Mutating a minibinder against truncated phytoene synthase

The target is truncated phytoene synthase from an unclassified Methanothermobacter, possibly a single domain of the protein.

Target sequence: MEMDITVSSYRTMADLEEYLLGSSEVVGLFMASIMGLDTDSYPHARYLGRAMQYVNFIRDIAEDVELGRLYFPLTELERFDLESLDLSEIRGREDNFRSFLRAQIDIYRDWQRRAEEGYRYIPYRYLVPIKTAADMYLWTSRIIERDPLIVYRRKVKPSRGRVVSGALLNMLRLIRPRAAVNEGSI

Starting minibinder: DDDDDDDIERAVALLLAEVDVFYAINAAQNQARKAAQDGNTPKLRRAIRELIRLIREFPEIDRRLEEALS

A model of the two together, with the target as the first chain:
Amino acid sequence: MEMDITVSSYRTMADLEEYLLGSSEVVGLFMASIMGLDTDSYPHARYLGRAMQYVNFIRDIAEDVELGRLYFPLTELERFDLESLDLSEIRGREDNFRSFLRAQIDIYRDWQRRAEEGYRYIPYRYLVPIKTAADMYLWTSRIIERDPLIVYRRKVKPSRGRVVSGALLNMLRLIRPRAAVNEGSI
Amino acid sequence: DDDDDDDIERAVALLLAEVDVFYAINAAQNQARKAAQDGNTPKLRRAIRELIRLIREFPEIDRRLEEALS
């Protein structure tokens, strides 16, 4: 039995990535396997699982702080002169926190972009709902980027209307493109 | 075209259910992560079972959506 008082902190980004490999990335791989995707898609599926978890870390900072949990690497906090994400410290260092959280959003978006390179492997019927959900998390990141302190005030979630609109737009946008005459193919 | 057809409304509801299942998959994964960090094996097993159930449900909802759109 492992010690149940073990402090769950990650020193570097590489340490966190090792954790994400064994957790969130496995879920991405499991989904890809269930959908029967070509194994060439698996690196992208890992990035999607990783990205979805990182945006949860960003969105849920206040909840995690109350539970004594810190998922961001200590070197990322140190890079912005932060010792913790406790609201009491952040009120004295709001600009540092804004810069910190925007940097974390940039990391999330890089991973999401790598995940999106795998959308070409996903059949249309699965891609529509998957991309809709991913688009909503990207929307959440945009709201937080504009006002990083919002994570201490409320959980940023899209309205049902935004989800509906996004789903319908993706259904239309992802219908097979009209056969456009390009060089050398159709 | 103003469609009040029950089939269209049903298709939209099923598409949103697929989106909701994907959200629920992410939530179940988050619960599993927290349970693993806490060393709570019973909670971890429950979260993993829920995760597997949700992943298996996704193709079924997709099939019903295809039926509604046909």

All structures and binding outcomes here are computed, and none is measured.

Mutant 1. Arg33Pro + Phe58Tyr changes one residue in each binder helix. The starting design, our first baseline, cannot be placed reliably on the target, so neither residue has known contacts. Predicted affinity is about the same as the baseline's. The mutant cannot be placed either, leaving no contacts to interpret, and it is set aside.

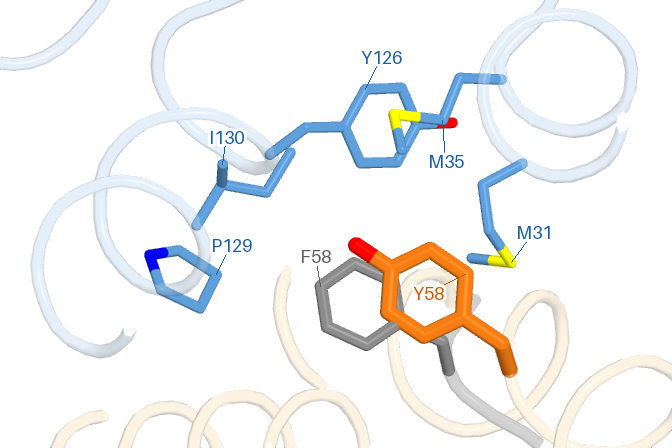
Phe58Tyr, with the old side chain in gray, the new one in orange and target residues, including Met31, Tyr126 and Pro129, in blue. These views use one predicted model apiece and draw its polar contacts as dashes; only those that persist from model to model count as bonds in the text.

Mutant 2. Glu18Met + Gln37Ala replaces two polar residues in the binder's first helix, again with no known contacts. What happens to predicted binding is that it goes up sharply. The binder now has a defined position, with Met18 against target Pro129 and Ala37 grazing target Tyr71. Methionine plausibly suits that nonpolar surface better than charged glutamate, though either mutation could be responsible. Both enter the baseline.

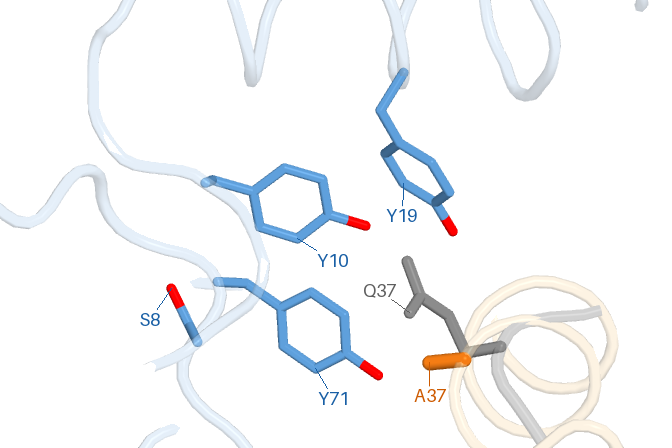
Gln37Ala with target Tyr10, Tyr19 and Tyr71.

Mutant 3. Glu66His alters a second-helix residue that rests against target Arg125. Applied to the baseline, it is binding-neutral in the model. His66 makes no lasting contact with the target, which suggests that the glutamate's contact adds little. The baseline keeps Glu66.

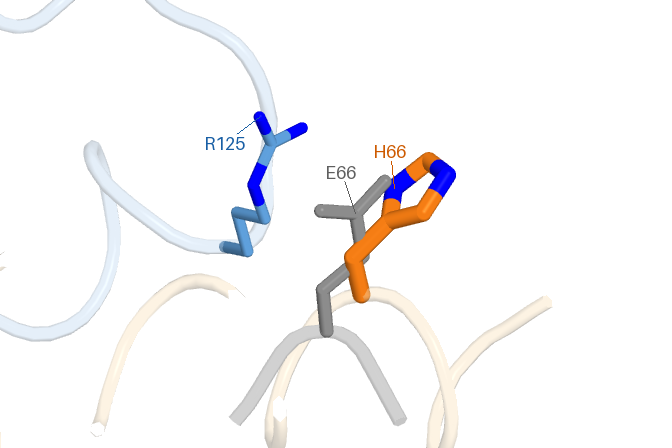
Glu66His with target Arg125.

Mutant 4. Lys34Gln + Asp62Met removes a charge from each helix. Lys34 forms a salt bridge with target Glu63, while Asp62 forms one with target Arg125 and hydrogen-bonds to target Tyr126. With this pair, the binder ends up binding worse in the prediction. Gln34 only brushes target Asp64, Arg69 and Tyr71, and Met62 merely leans on Tyr126. The lost polar pairings are the likely cost, and neither mutation is kept.

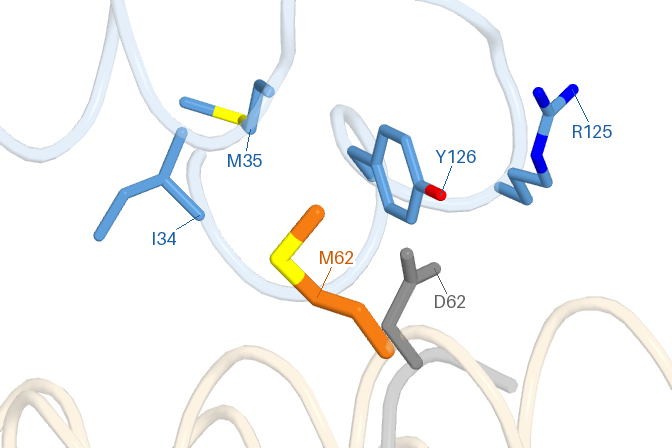
Asp62Met with target Arg125 and Tyr126.

Mutant 5. In Phe22His + Leu51Ile, the first-helix phenylalanine lies against target Met31, Pro129 and Ile130, and the second-helix leucine just reaches target Val27. Computed affinity is diminished versus the baseline, which stays. Ile51 behaves like the leucine, but His22 touches target Ile130 and Ala133 while losing Met31 and Pro129. A smaller, more polar ring probably fits this hydrophobic patch less well.

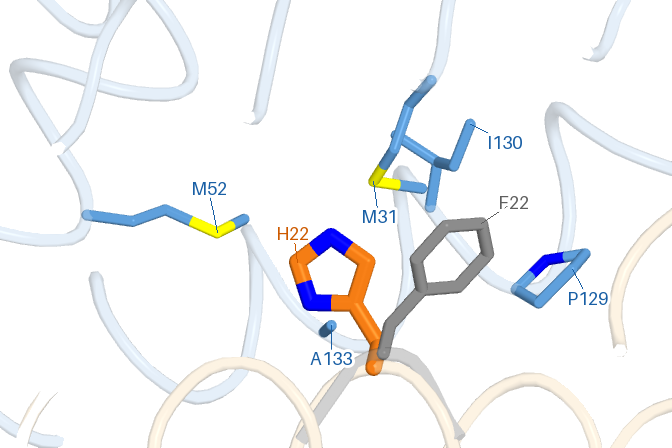
Phe22His with target Met31, Pro129, Ile130 and Ala133.

Mutant 6. Gln29Tyr enlarges a first-helix residue that contacts target Ser24 and Val27. Predicted binding stays put, and so does the baseline. Tyr29 also reaches target Ser23 and Gln53, but covering more surface here is apparently not enough by itself.

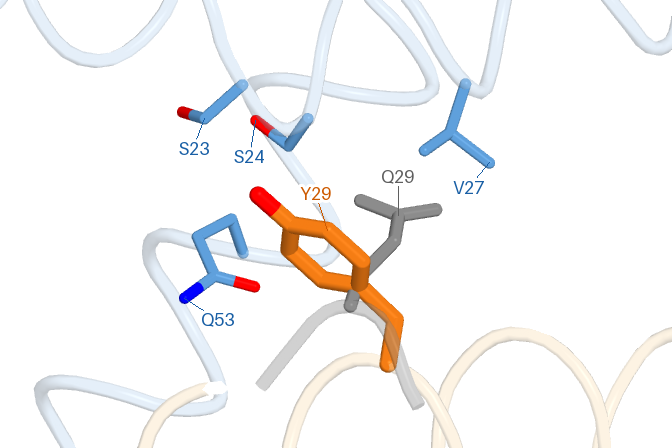
Gln29Tyr with target Ser23, Ser24, Val27 and Gln53.

Mutant 7. Gln29His + Glu66Gln revisits the binder residues lying against target Ser24 and Val27, and against target Arg125, respectively. Applied to the baseline, the pair is predicted to favor binding. His29 keeps the glutamine's packing and adds hydrogen bonds to target Gln53 and the backbone of target Ser23, while Gln66 stays on Arg125. The new bonds may explain the gain, although histidine is not tested alone. Both mutations are carried forward.

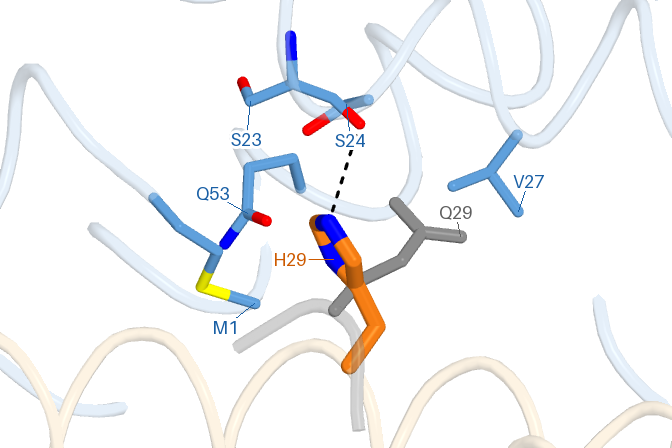
Gln29His with target Ser23, Ser24, Val27 and Gln53.

Mutant 8. Met18Ile + Ala32His changes first-helix residues that touch target Pro129 and target Met1, respectively. The binder is expected to end up binding far worse, and the pair is dropped. Ile18 still meets Pro129, and His32 lies against target Met3 and Asp4. Elsewhere, binder His29 trades its hydrogen bonds for one to target Ser24, and binder Leu15 leaves target Val128. The branched isoleucine or the bulky histidine may be shifting the helix.

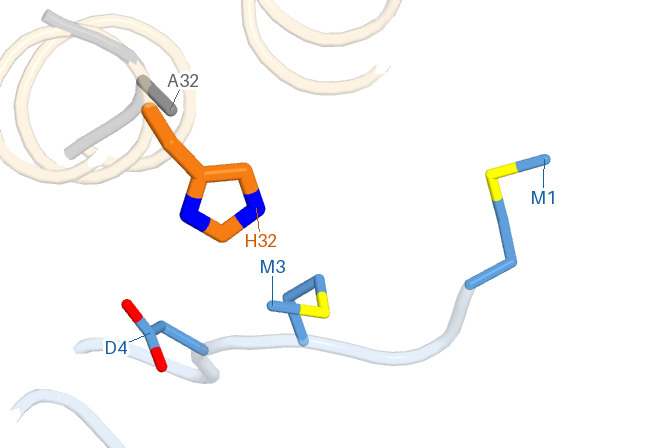
Ala32His with target Met1, Met3 and Asp4.

Mutant 9. His29Val + Ala36Gly shrinks two first-helix residues: the histidine bonded to target Ser23 and Gln53, and an alanine that skims target Met1, Asp4 and Ile5. Predicted affinity is retained, and the baseline is unchanged. Val29 touches only target Val27, and Gly36 just reaches Asp4. The histidine's hydrogen bonds thus look dispensable, which weakens the explanation offered for mutant 7.

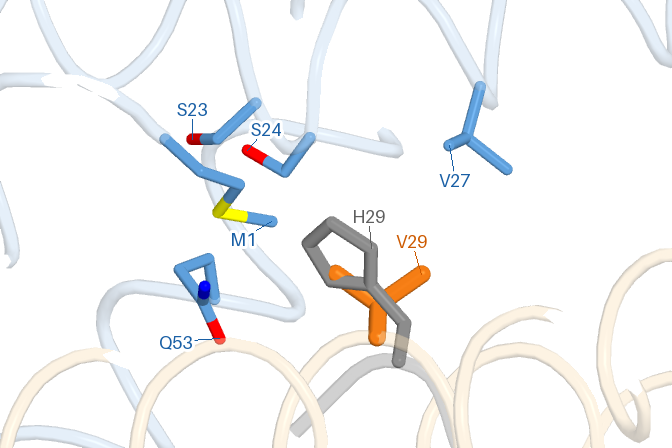
His29Val with target Ser23, Val27 and Gln53.

Mutant 10. Asp20Tyr + Lys34Arg alters two charged residues of the first helix. Asp20 pairs with target Arg160, and Lys34 with target Asp60 and Glu63. Binding goes down steeply in the model, so the baseline stands. Arg34 keeps those salt bridges and adds target Asp64, but neighboring binder Arg33 loses its bridge to Asp60. Tyr20 finds no stable partner. A poorly accommodated tyrosine, competition between the arginines, or both could be at fault.

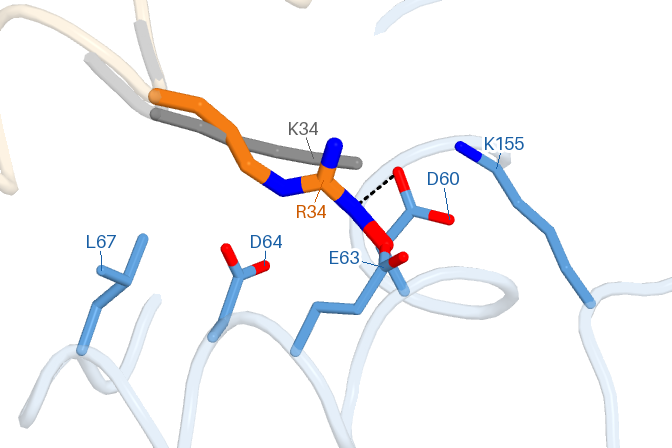
Lys34Arg with target Asp60, Glu63, Asp64 and Lys155.

Mutant 11. Met18Val + Asp38Leu replaces first-helix residues that sit against target Pro129 and target Leu67, respectively. The pair strongly disfavors predicted binding and is discarded. The binder no longer has a reliable position on the target. Valine, like isoleucine, branches near the backbone and lacks methionine's reach, so position 18 may need a long, flexible side chain. Both substitutions come with a second mutation, however.

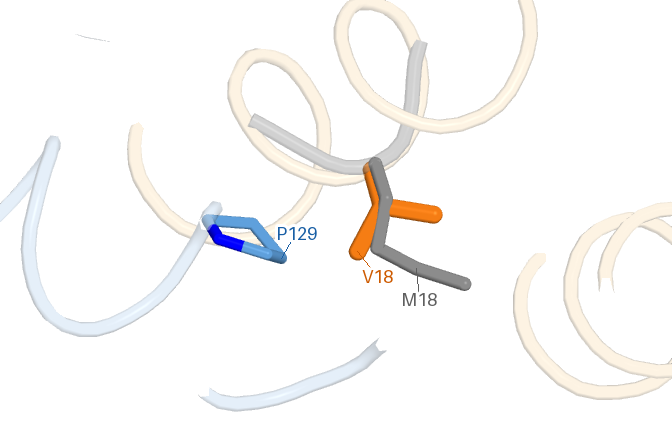
Met18Val with target Pro129.

Mutant 12. Asp20Leu, on its own, removes the first helix's salt bridge to target Arg160. The binder ends up binding better in the prediction, and Leu20 joins the baseline. The leucine barely reaches target Val163, but binder Met18 gains target Tyr126, and binder Val19 gains target Val128 and Ala167. A few other contacts lapse, including those of binder Val12 and Leu16 with target Met171. The benefit may be indirect, with a moderately sized, helix-friendly residue letting its neighbors settle differently.

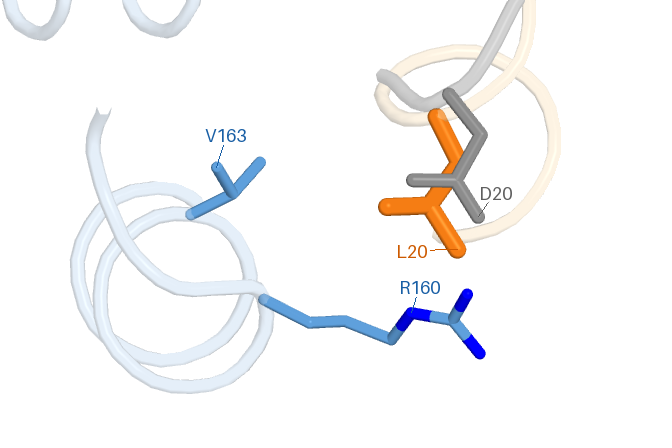
Asp20Leu with target Val163 and Arg160.

Mutant 13. In Leu16Phe + Asp38Asn, both on the first helix, the leucine touches target Val164 and the aspartate touches target Leu67. Modelled affinity is greatly diminished, and neither mutation is kept. Asn38 stays on Leu67, and Phe16 spreads onto target Ala167, Leu168 and Met171. Yet binder Met18, Val19 and Phe22 lose target Tyr126, Val128 and Ala133, respectively. The larger ring may prop the helix away, though losing the charge at 38 could also matter.

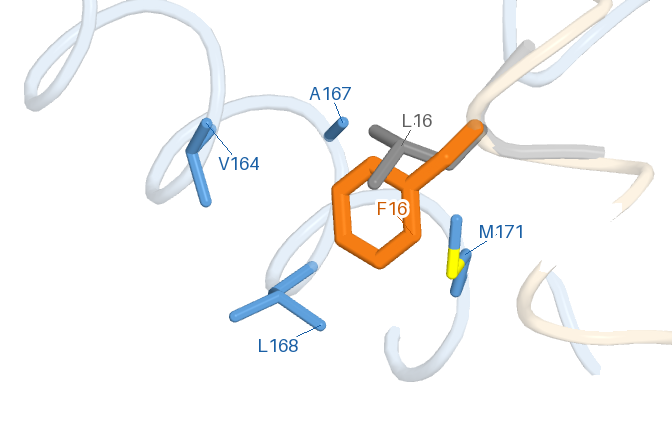
Leu16Phe with target Val164, Ala167, Leu168 and Met171.

Mutant 14. Phe22Met + His29Ile removes two rings from the first helix. Phe22 now covers target Met31, Met35, Pro129, Ile130 and Ala133, while His29 meets target Ser23, Ser24 and Val27. Predicted binding falls a long way, and the baseline holds. Met22 retains only Pro129 and Ile130, and Ile29 only Val27. Since valine at 29 is tolerated with the same reduced contact, the missing phenyl ring is the likelier cause.

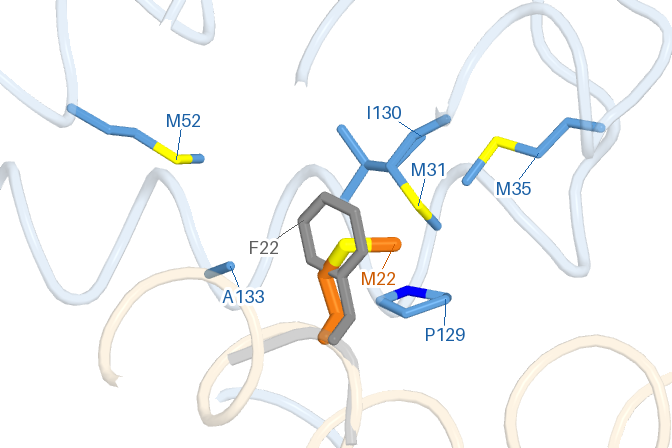
Phe22Met with target Met31, Met35, Pro129, Ile130 and Ala133.

Mutant 15. Phe22Tyr + Leu44Tyr adds a hydroxyl to that same phenyl ring and replaces a second-helix leucine that has no steady target partner. Applied to the baseline, the pair favors binding in the model, and both mutations are adopted. Tyr22 preserves the phenylalanine's contacts, Tyr44 stays clear of the target, and binder His29 loses its hydrogen bond to target Ser23. The contacts do not explain the gain, but they show that tyrosine fits at 22.

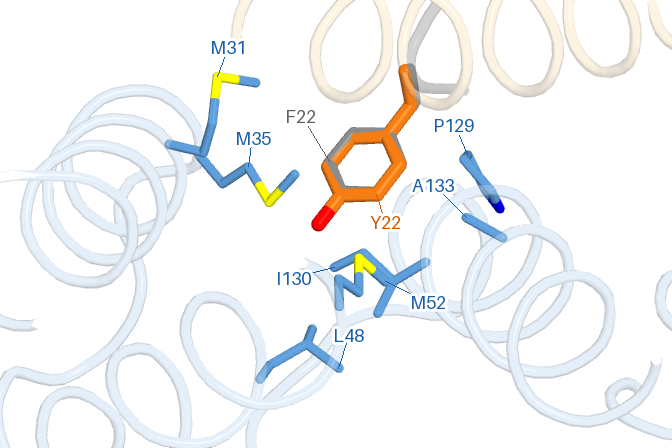
Phe22Tyr with target Met31, Met35, Pro129, Ile130 and Ala133.

Mutant 16. Leu20Tyr + Arg33Tyr changes two first-helix residues. Leu20 grazes target Arg160 and Val163, while Arg33 lies against target Phe57 and Tyr71 and forms salt bridges with target Asp60 and Asp64. The binder is predicted to end up binding much worse, and the pair is dropped. Tyr33 keeps the aromatic contacts but cannot form the bridges. Tyr20 rests on Val163, while binder Val19 loses target Val128 and Ala167. Both the lost charge and the bulk at 20 may contribute.

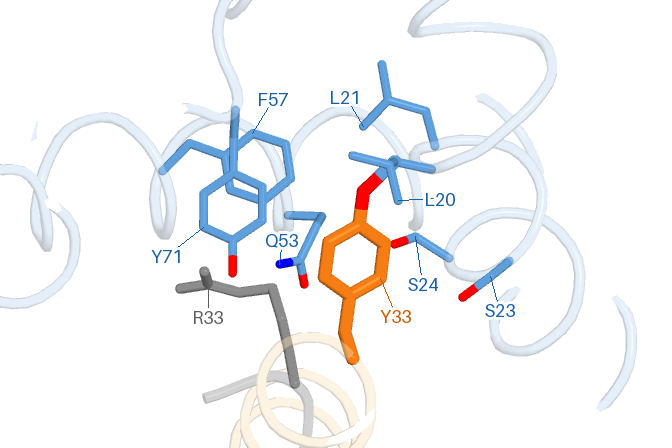
Arg33Tyr with target Ser23, Phe57 and Tyr71.

The best design is mutant 15, which carries Glu18Met + Asp20Leu + Phe22Tyr + Gln29His + Gln37Ala + Leu44Tyr + Glu66Gln. It has a confidently modelled interface and is predicted to bind far better than the start.

Final sequence: DDDDDDDIERAVALLLAMVLVYYAINAAHNQARKAAADGNTPKYRRAIRELIRLIREFPEIDRRLQEALS

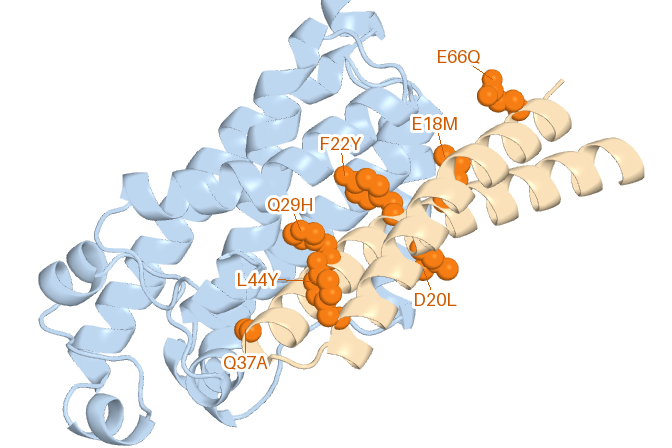
The final complex, with the target in pale blue, the binder in pale orange and side chains that differ from the start as orange spheres.

The predictions favor a hydrophobic center built on a large aromatic ring, tyrosine or phenylalanine, at binder position 22, facing target Met31, Met35, Pro129, Ile130 and Ala133. Around it, binder Leu15, Met18, Val19, Tyr23, Ile25 and Phe58 extend the packing, although of these only position 18 is varied in a docked design, with methionine preferred. At position 20, leucine is favored over aspartate despite the lost salt bridge.

They also favor matched charges on either side: binder Arg33 and Lys34 against target Asp60, Glu63 and Asp64, and binder Asp62 against target Arg125 and Tyr126. Positions 29 and 66 appear more tolerant.

Mutants with lower predicted affinity suggest avoiding histidine or methionine at 22, isoleucine or valine at 18, added bulk at 16 or 32, tyrosine at 20, replacement of Asp38, and loss of charge at 33, 34 or 62. Each of these warnings comes from paired mutations, so no single substitution is shown to be the cause.